Target (acylphosphatase): FVKTPPWRDAFCMETNDSKNRFTMSTARLHSVDYEIFGDVQGVFFRKYTEEQGRKLGVVGWVKNTPKGTVVGQVQGSPEKVAIMKNWLRNVGSPMSQIDEARFSNEKEVPSLEFTNF

Starting design (a 93-residue minibinder): MDFDLLIQLEDPAEQRRYAIAMAEEMVRAAAAGDEARFARLVKILRRYSRRKDAAQYRAFIELLEERRDRFPERYREFVRVRYRKIGERLAAL

The site on the target spans two loop segments, Val40 to Phe44 and Pro94 to Ser96, and the adjoining strand residues Gly38, Asp39, Gln97 and Asp99. The binder faces it with helices 2 and 4. All structures and outcomes here come from computation, not from experiment. Each round makes one substitution in the parent, the best design so far.

Round 1. If E77K were the only difference from the parent, would predicted binding remain the same?

Result: No, it would decrease. Binder Glu77, on helix 4, rests against target Gly42 and hydrogen-bonds to target Asn64. Lysine reverses the charge and cannot accept a hydrogen bond, which may be why the variant has no reliable pose. The parent stands.

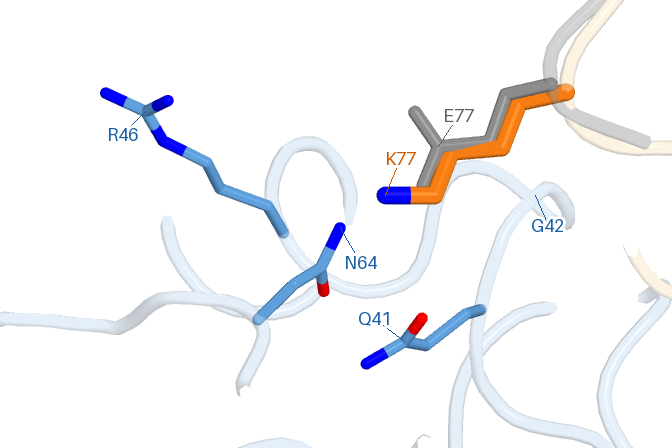
E77K, with the old side chain gray, the new one orange, and target Gln41, Gly42, Arg46 and Asn64 blue. These views use one predicted model apiece and draw its polar contacts as dashes; only those that persist from model to model count as bonds in the text.

Round 2. Assuming the F38A variant were built, would it be expected to bind better than the parent?

Result: Probably not; it would fall short. Binder Phe38, on helix 2, lies against target Met95. With alanine the docking is uncertain, plausibly because a methyl group covers too little of the methionine. Phe38 stays.

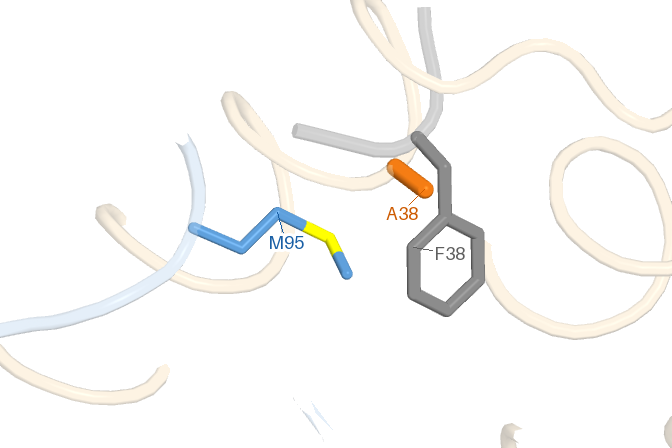
F38A beside target Met95.

Round 3. Does R82N improve predicted binding, or is it a liability?

Result: It's a liability. Binder Arg82, on helix 4, forms a salt bridge with target Asp39. Short, neutral asparagine cannot supply that pairing, a likely reason no dependable complex emerges. Arg82 is kept.

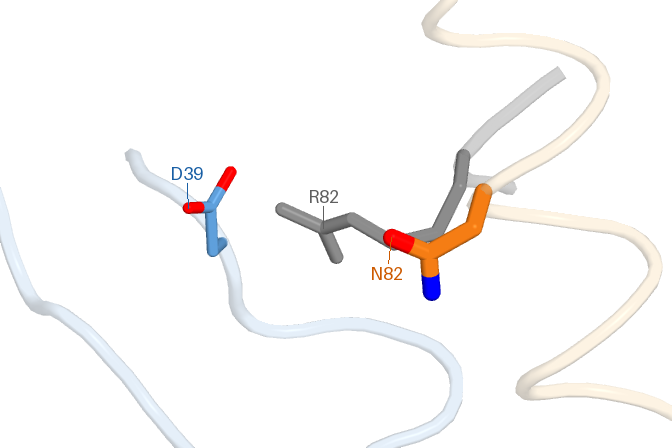
R82N beside target Asp39.

Round 4. If Y75G were the only change, would modelled binding stay the same?

Result: No, it would decrease. Binder Tyr75, on helix 4, leans on target Phe44, whereas the glycine variant cannot be placed with confidence. Glycine removes the ring and may also loosen the helix. Tyr75 remains.

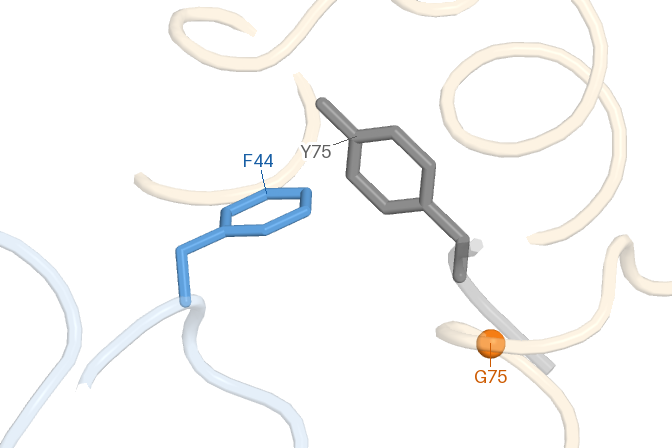
Y75G beside target Phe44.

Round 5. Would an R74Y variant be expected to beat the parent at binding?

Result: Probably not; it would fall short. Binder Arg74, on helix 4, also contacts target Phe44. Although tyrosine could in principle pair with that ring, the variant finds no convincing pose and is dropped.

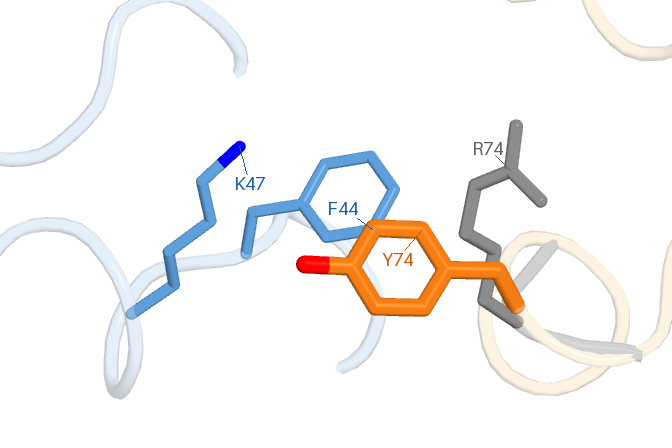
R74Y laid onto the parent's pose, with target Phe44 and Lys47.

Round 6. Does R46Y improve predicted binding, or is it a liability?

Result: It improves predicted binding greatly, and the variant becomes the parent. Binder Arg46, on helix 2, touches target Asp39 and Gln97, forms a salt bridge with that aspartate and hydrogen-bonds to the backbone of target Met95. Tyrosine keeps the backbone bond and lies across target Asp39, Met95, Ser96 and Gln97.

Its neighbours adjust too. Binder Lys43 gains a hydrogen bond to the backbone of target Ser96, and binder Arg50 gains salt bridges to target Asp39 and Asp99. Binder Glu35 loses its salt bridge to target Lys47, and binder Glu77 leaves target Gly42. The ring probably fits this surface more fully while Arg50 takes over the charge pairing.

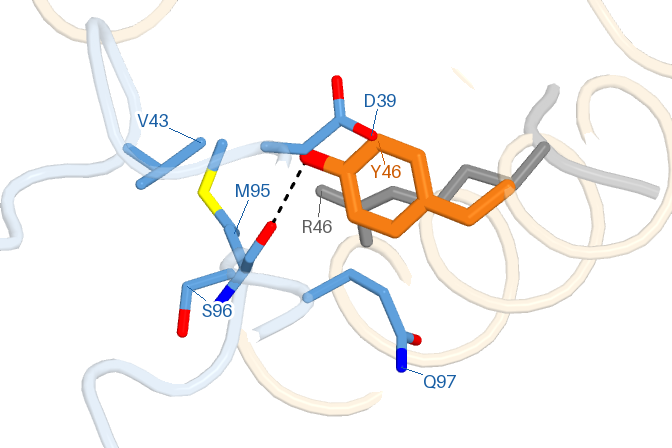
R46Y among target Asp39, Val43, Met95, Ser96 and Gln97.

Round 7. If E35R were the only difference from the new parent, would predicted binding remain the same?

Result: No, it would decrease. Binder Glu35, on helix 2, now has no lasting contact with the target, and arginine makes none either. The contacts do not explain the drop, and Glu35 stays.

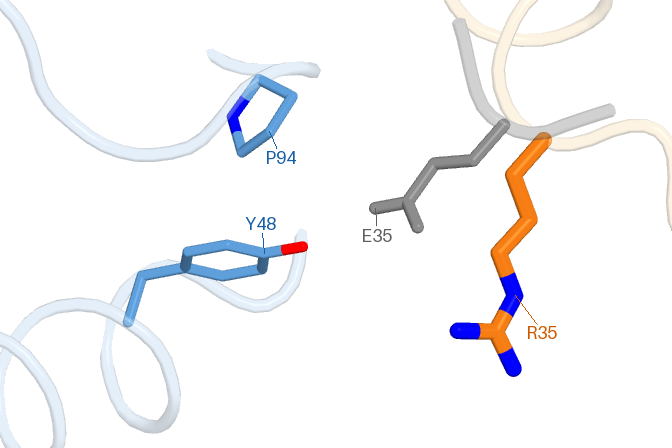
E35R with target Tyr48 and Pro94.

Round 8. Assuming the K43F variant were built, would it be expected to outdo the parent?

Result: Probably not; it would fall far short. Binder Lys43, on helix 2, donates a hydrogen bond to the backbone of target Ser96. A phenyl ring cannot, which may explain the variant's uncertain placement. Lys43 is kept.

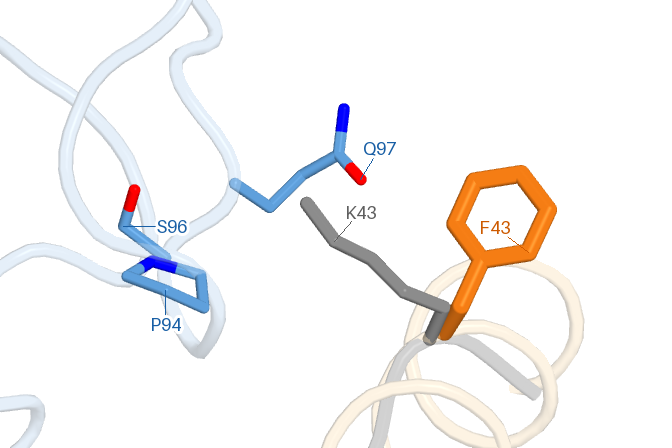
K43F laid onto the parent's pose, with target Pro94, Ser96 and Gln97.

Round 9. Does Y75K help modelled binding, or is it a liability?

Result: It's a serious liability. In this parent, binder Tyr75 sits against target Met95, and lysine yields no trustworthy pose. Taken with the glycine result, this suggests the position needs a broad, largely nonpolar side chain. Tyr75 stays.

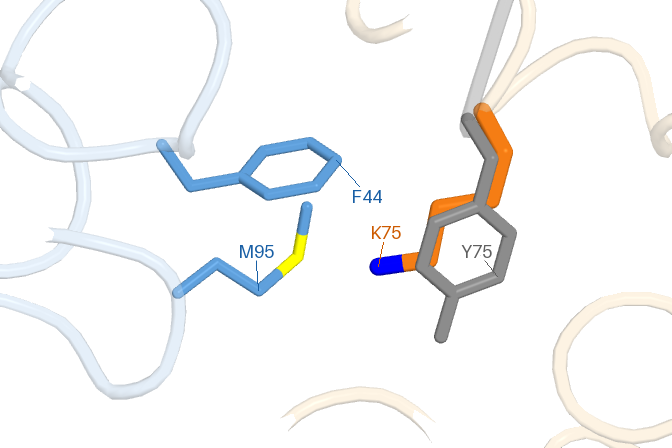
Y75K laid onto the parent's pose, with target Phe44 and Met95.

Round 10. With F38Y as the only change, would predicted binding hold steady?

Result: No, it would decrease. Either ring meets target Met95, but with tyrosine, binder Phe78 loses its own contact with that methionine. The added hydroxyl may disturb the nonpolar cluster, and Phe38 is retained.

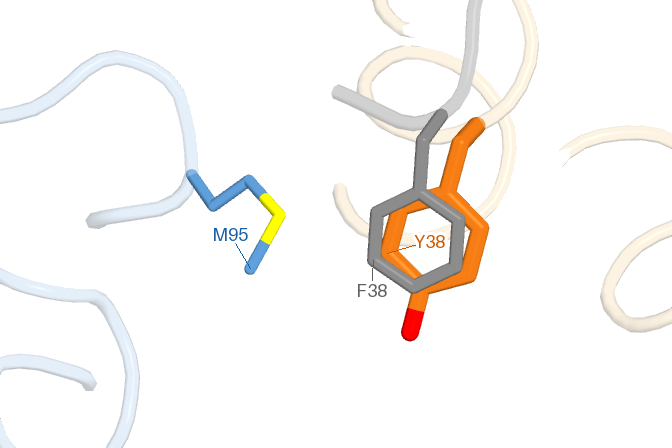
F38Y beside target Met95.

Round 11. Would an E35M variant be expected to bind better than the parent?

Result: Probably not; it would trail by a wide margin. Methionine reaches target Phe44 and Met95, whereas binder Glu35 has no stable partner. The contacts do not account for the loss, and touching more of the target is no guarantee of improvement. The parent stands.

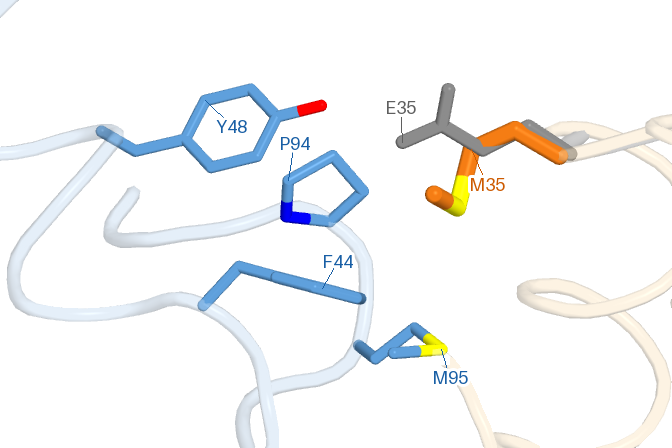
E35M with target Phe44, Tyr48, Pro94 and Met95.

Round 12. Does R82Y improve computed binding, or is it a liability?

Result: It's a major liability. Binder Arg82 now pairs with target Asp39 and also hydrogen-bonds to the backbone of target Gln41. Tyrosine, like asparagine, leaves the docking in doubt, suggesting that a long, positive side chain matters here. Arg82 remains.

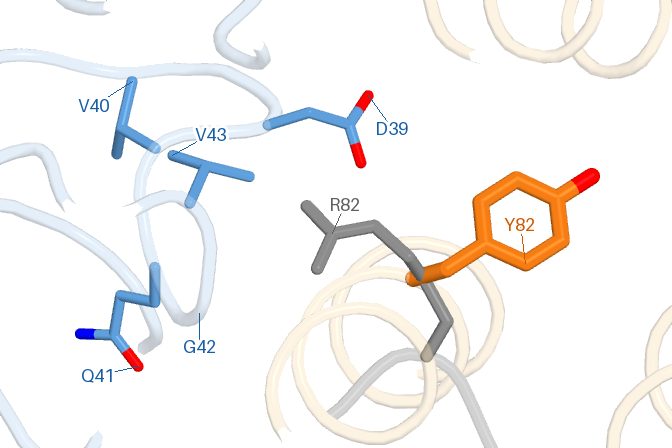
R82Y laid onto the parent's pose, with target Asp39, Val40, Gln41, Gly42 and Val43.

Round 13. If K85G were the only difference, would predicted binding remain the same?

Result: No, it would decrease sharply. Binder Lys85, on helix 4, only grazes target Gly38 and Asp39, yet glycine gives no reliable complex. Lost attraction to the aspartate or a less stable helix could be responsible. Lys85 stays.

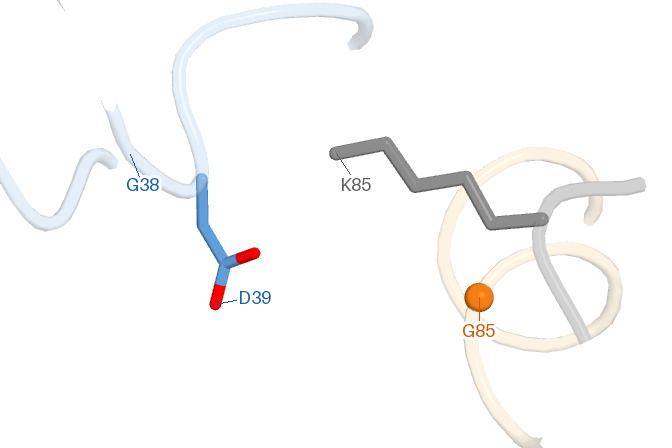
K85G near target Gly38 and Asp39.

Round 14. Assuming the Y46V variant were built, would it beat the parent in predicted binding?

Result: Probably not; it would fall far short. Binder Tyr46 spans target Asp39 and Met95 to Gln97 and bonds to the Met95 backbone. Valine probably lacks the reach and has no hydroxyl to offer. Its pose is uncertain, and Tyr46 is kept.

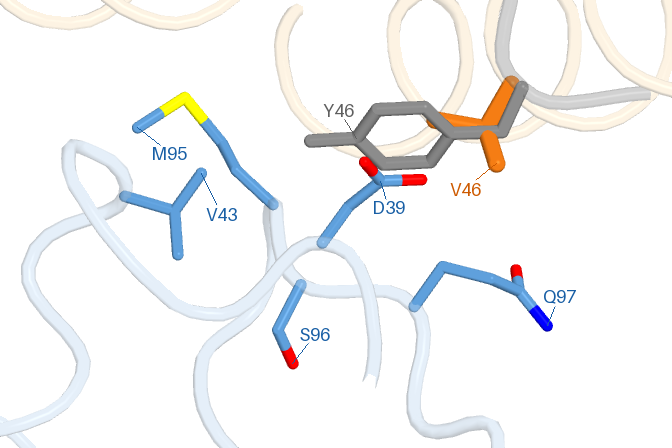
Y46V among target Asp39, Val43, Met95, Ser96 and Gln97.

Round 15. Does R74F improve modelled binding, or is it a liability?

Result: It's a liability. Binder Arg74 now just brushes target Phe44. Phenylalanine settles against that ring, but binder Phe78 comes away from target Met95, apparently a poor trade. Arg74 remains.

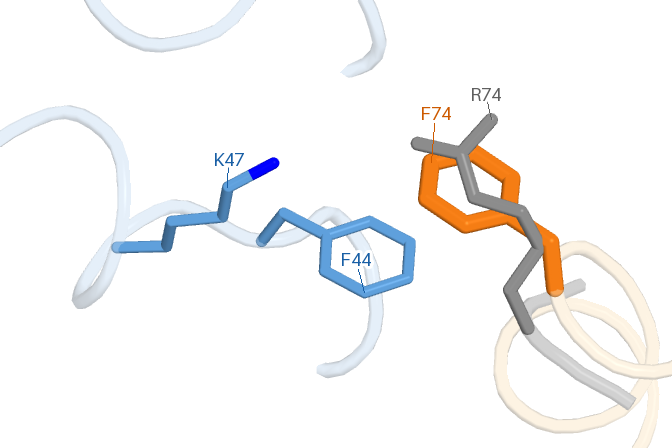
R74F with target Phe44 and Lys47.

Round 16. If R74L were the sole substitution, would predicted binding stay the same?

Result: No, it would decrease steeply. Binder Arg74's light touch on target Phe44 gives way to an unreliable pose. Tyrosine, phenylalanine and leucine all lose here, hinting at a role for charge or polarity that the contacts do not reveal. The parent is unchanged.

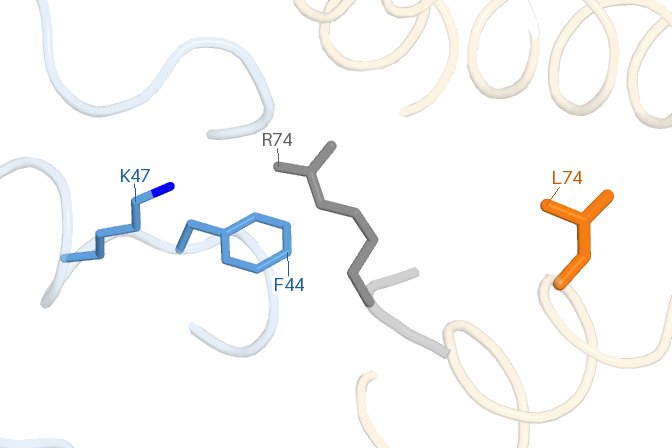
R74L laid onto the parent's pose, with target Phe44 and Lys47.

Round 17. Would an L63V variant be expected to beat the parent at binding?

Result: Most likely, yes, and it becomes the parent. Binder position 63 lies on helix 3, where neither leucine nor valine keeps contact with the target. The smaller side chain might adjust how the helices fit together, but the contacts leave the gain unexplained.

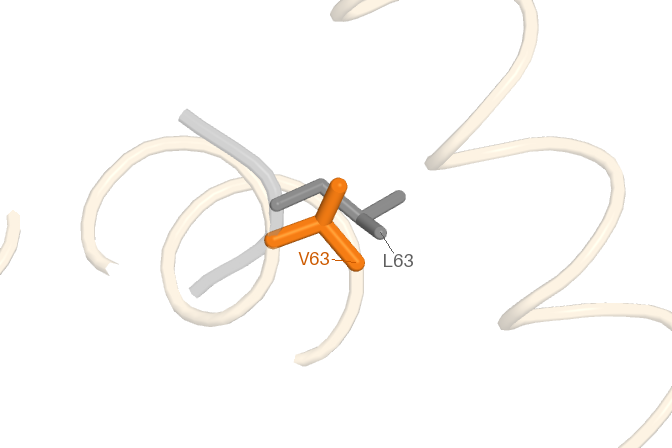
L63V, with no target residue close enough to be drawn.

Round 18. Does Q56S improve predicted binding, or is it a liability?

Result: It's a liability. At binder position 56, also on helix 3, neither glutamine nor serine steadily engages the target. With serine, however, binder Arg82 no longer presses against target Asp39, so the effect may be indirect. Gln56 stays.

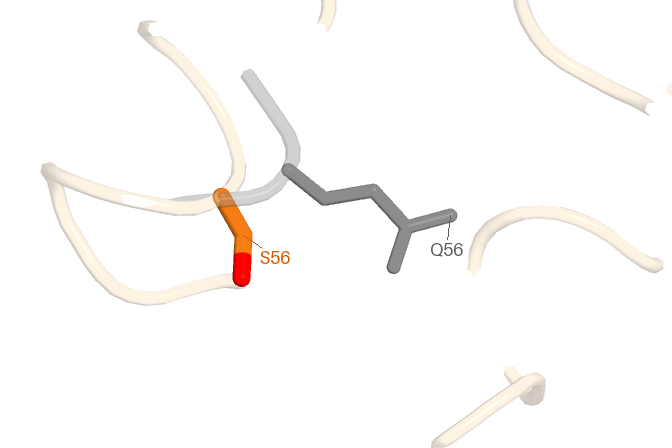
Q56S, with no target residue close enough to be drawn.

The best design overall carries R46Y and L63V. Its interface is confidently modelled, and it is predicted to bind far better than the start.

Final design: MDFDLLIQLEDPAEQRRYAIAMAEEMVRAAAAGDEARFARLVKILYRYSRRKDAAQYRAFIEVLEERRDRFPERYREFVRVRYRKIGERLAAL

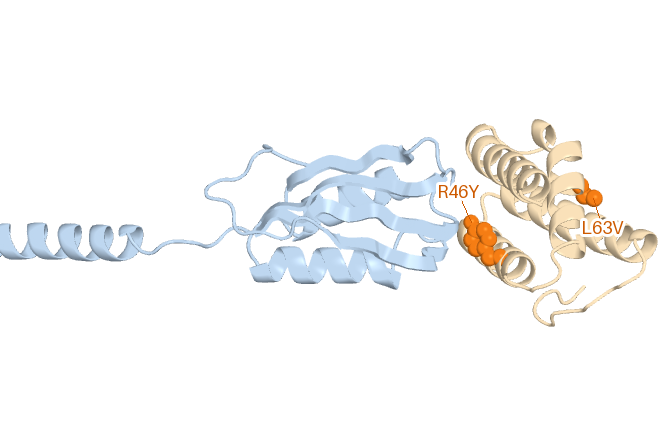
The final complex, with the target pale blue, the binder pale orange and the R46Y and L63V side chains as orange spheres.

Against this target, the predictions favor a nonpolar cradle for target Met95, formed by binder Phe38, Val42, Tyr46, Tyr75 and Phe78. Around it, binder Ala39, Phe78 and Val81 meet target Pro94, Val43 and Gln41, respectively. Position 46 does best with tyrosine, which combines a broad ring with a hydrogen bond to the target backbone.

They also favor long, positive side chains. Binder Arg50, Arg82 and Lys85 pair with target Asp39, and Arg50 reaches target Asp99 as well. Binder Lys43 and Arg82 hydrogen-bond to the target backbone at Ser96 and Gln41, respectively. Away from the interface, valine is preferred to leucine at binder position 63, and glutamine to serine at 56.

The changes the predictions disfavor in the binder are removing the rings at 38, 46 or 75, adding a hydroxyl at 38, giving up the positive residues at 43, 82 or 85, reversing the charge at 35 or 77, and placing hydrophobic side chains at 35 or 74, even when they gain contact with target Phe44.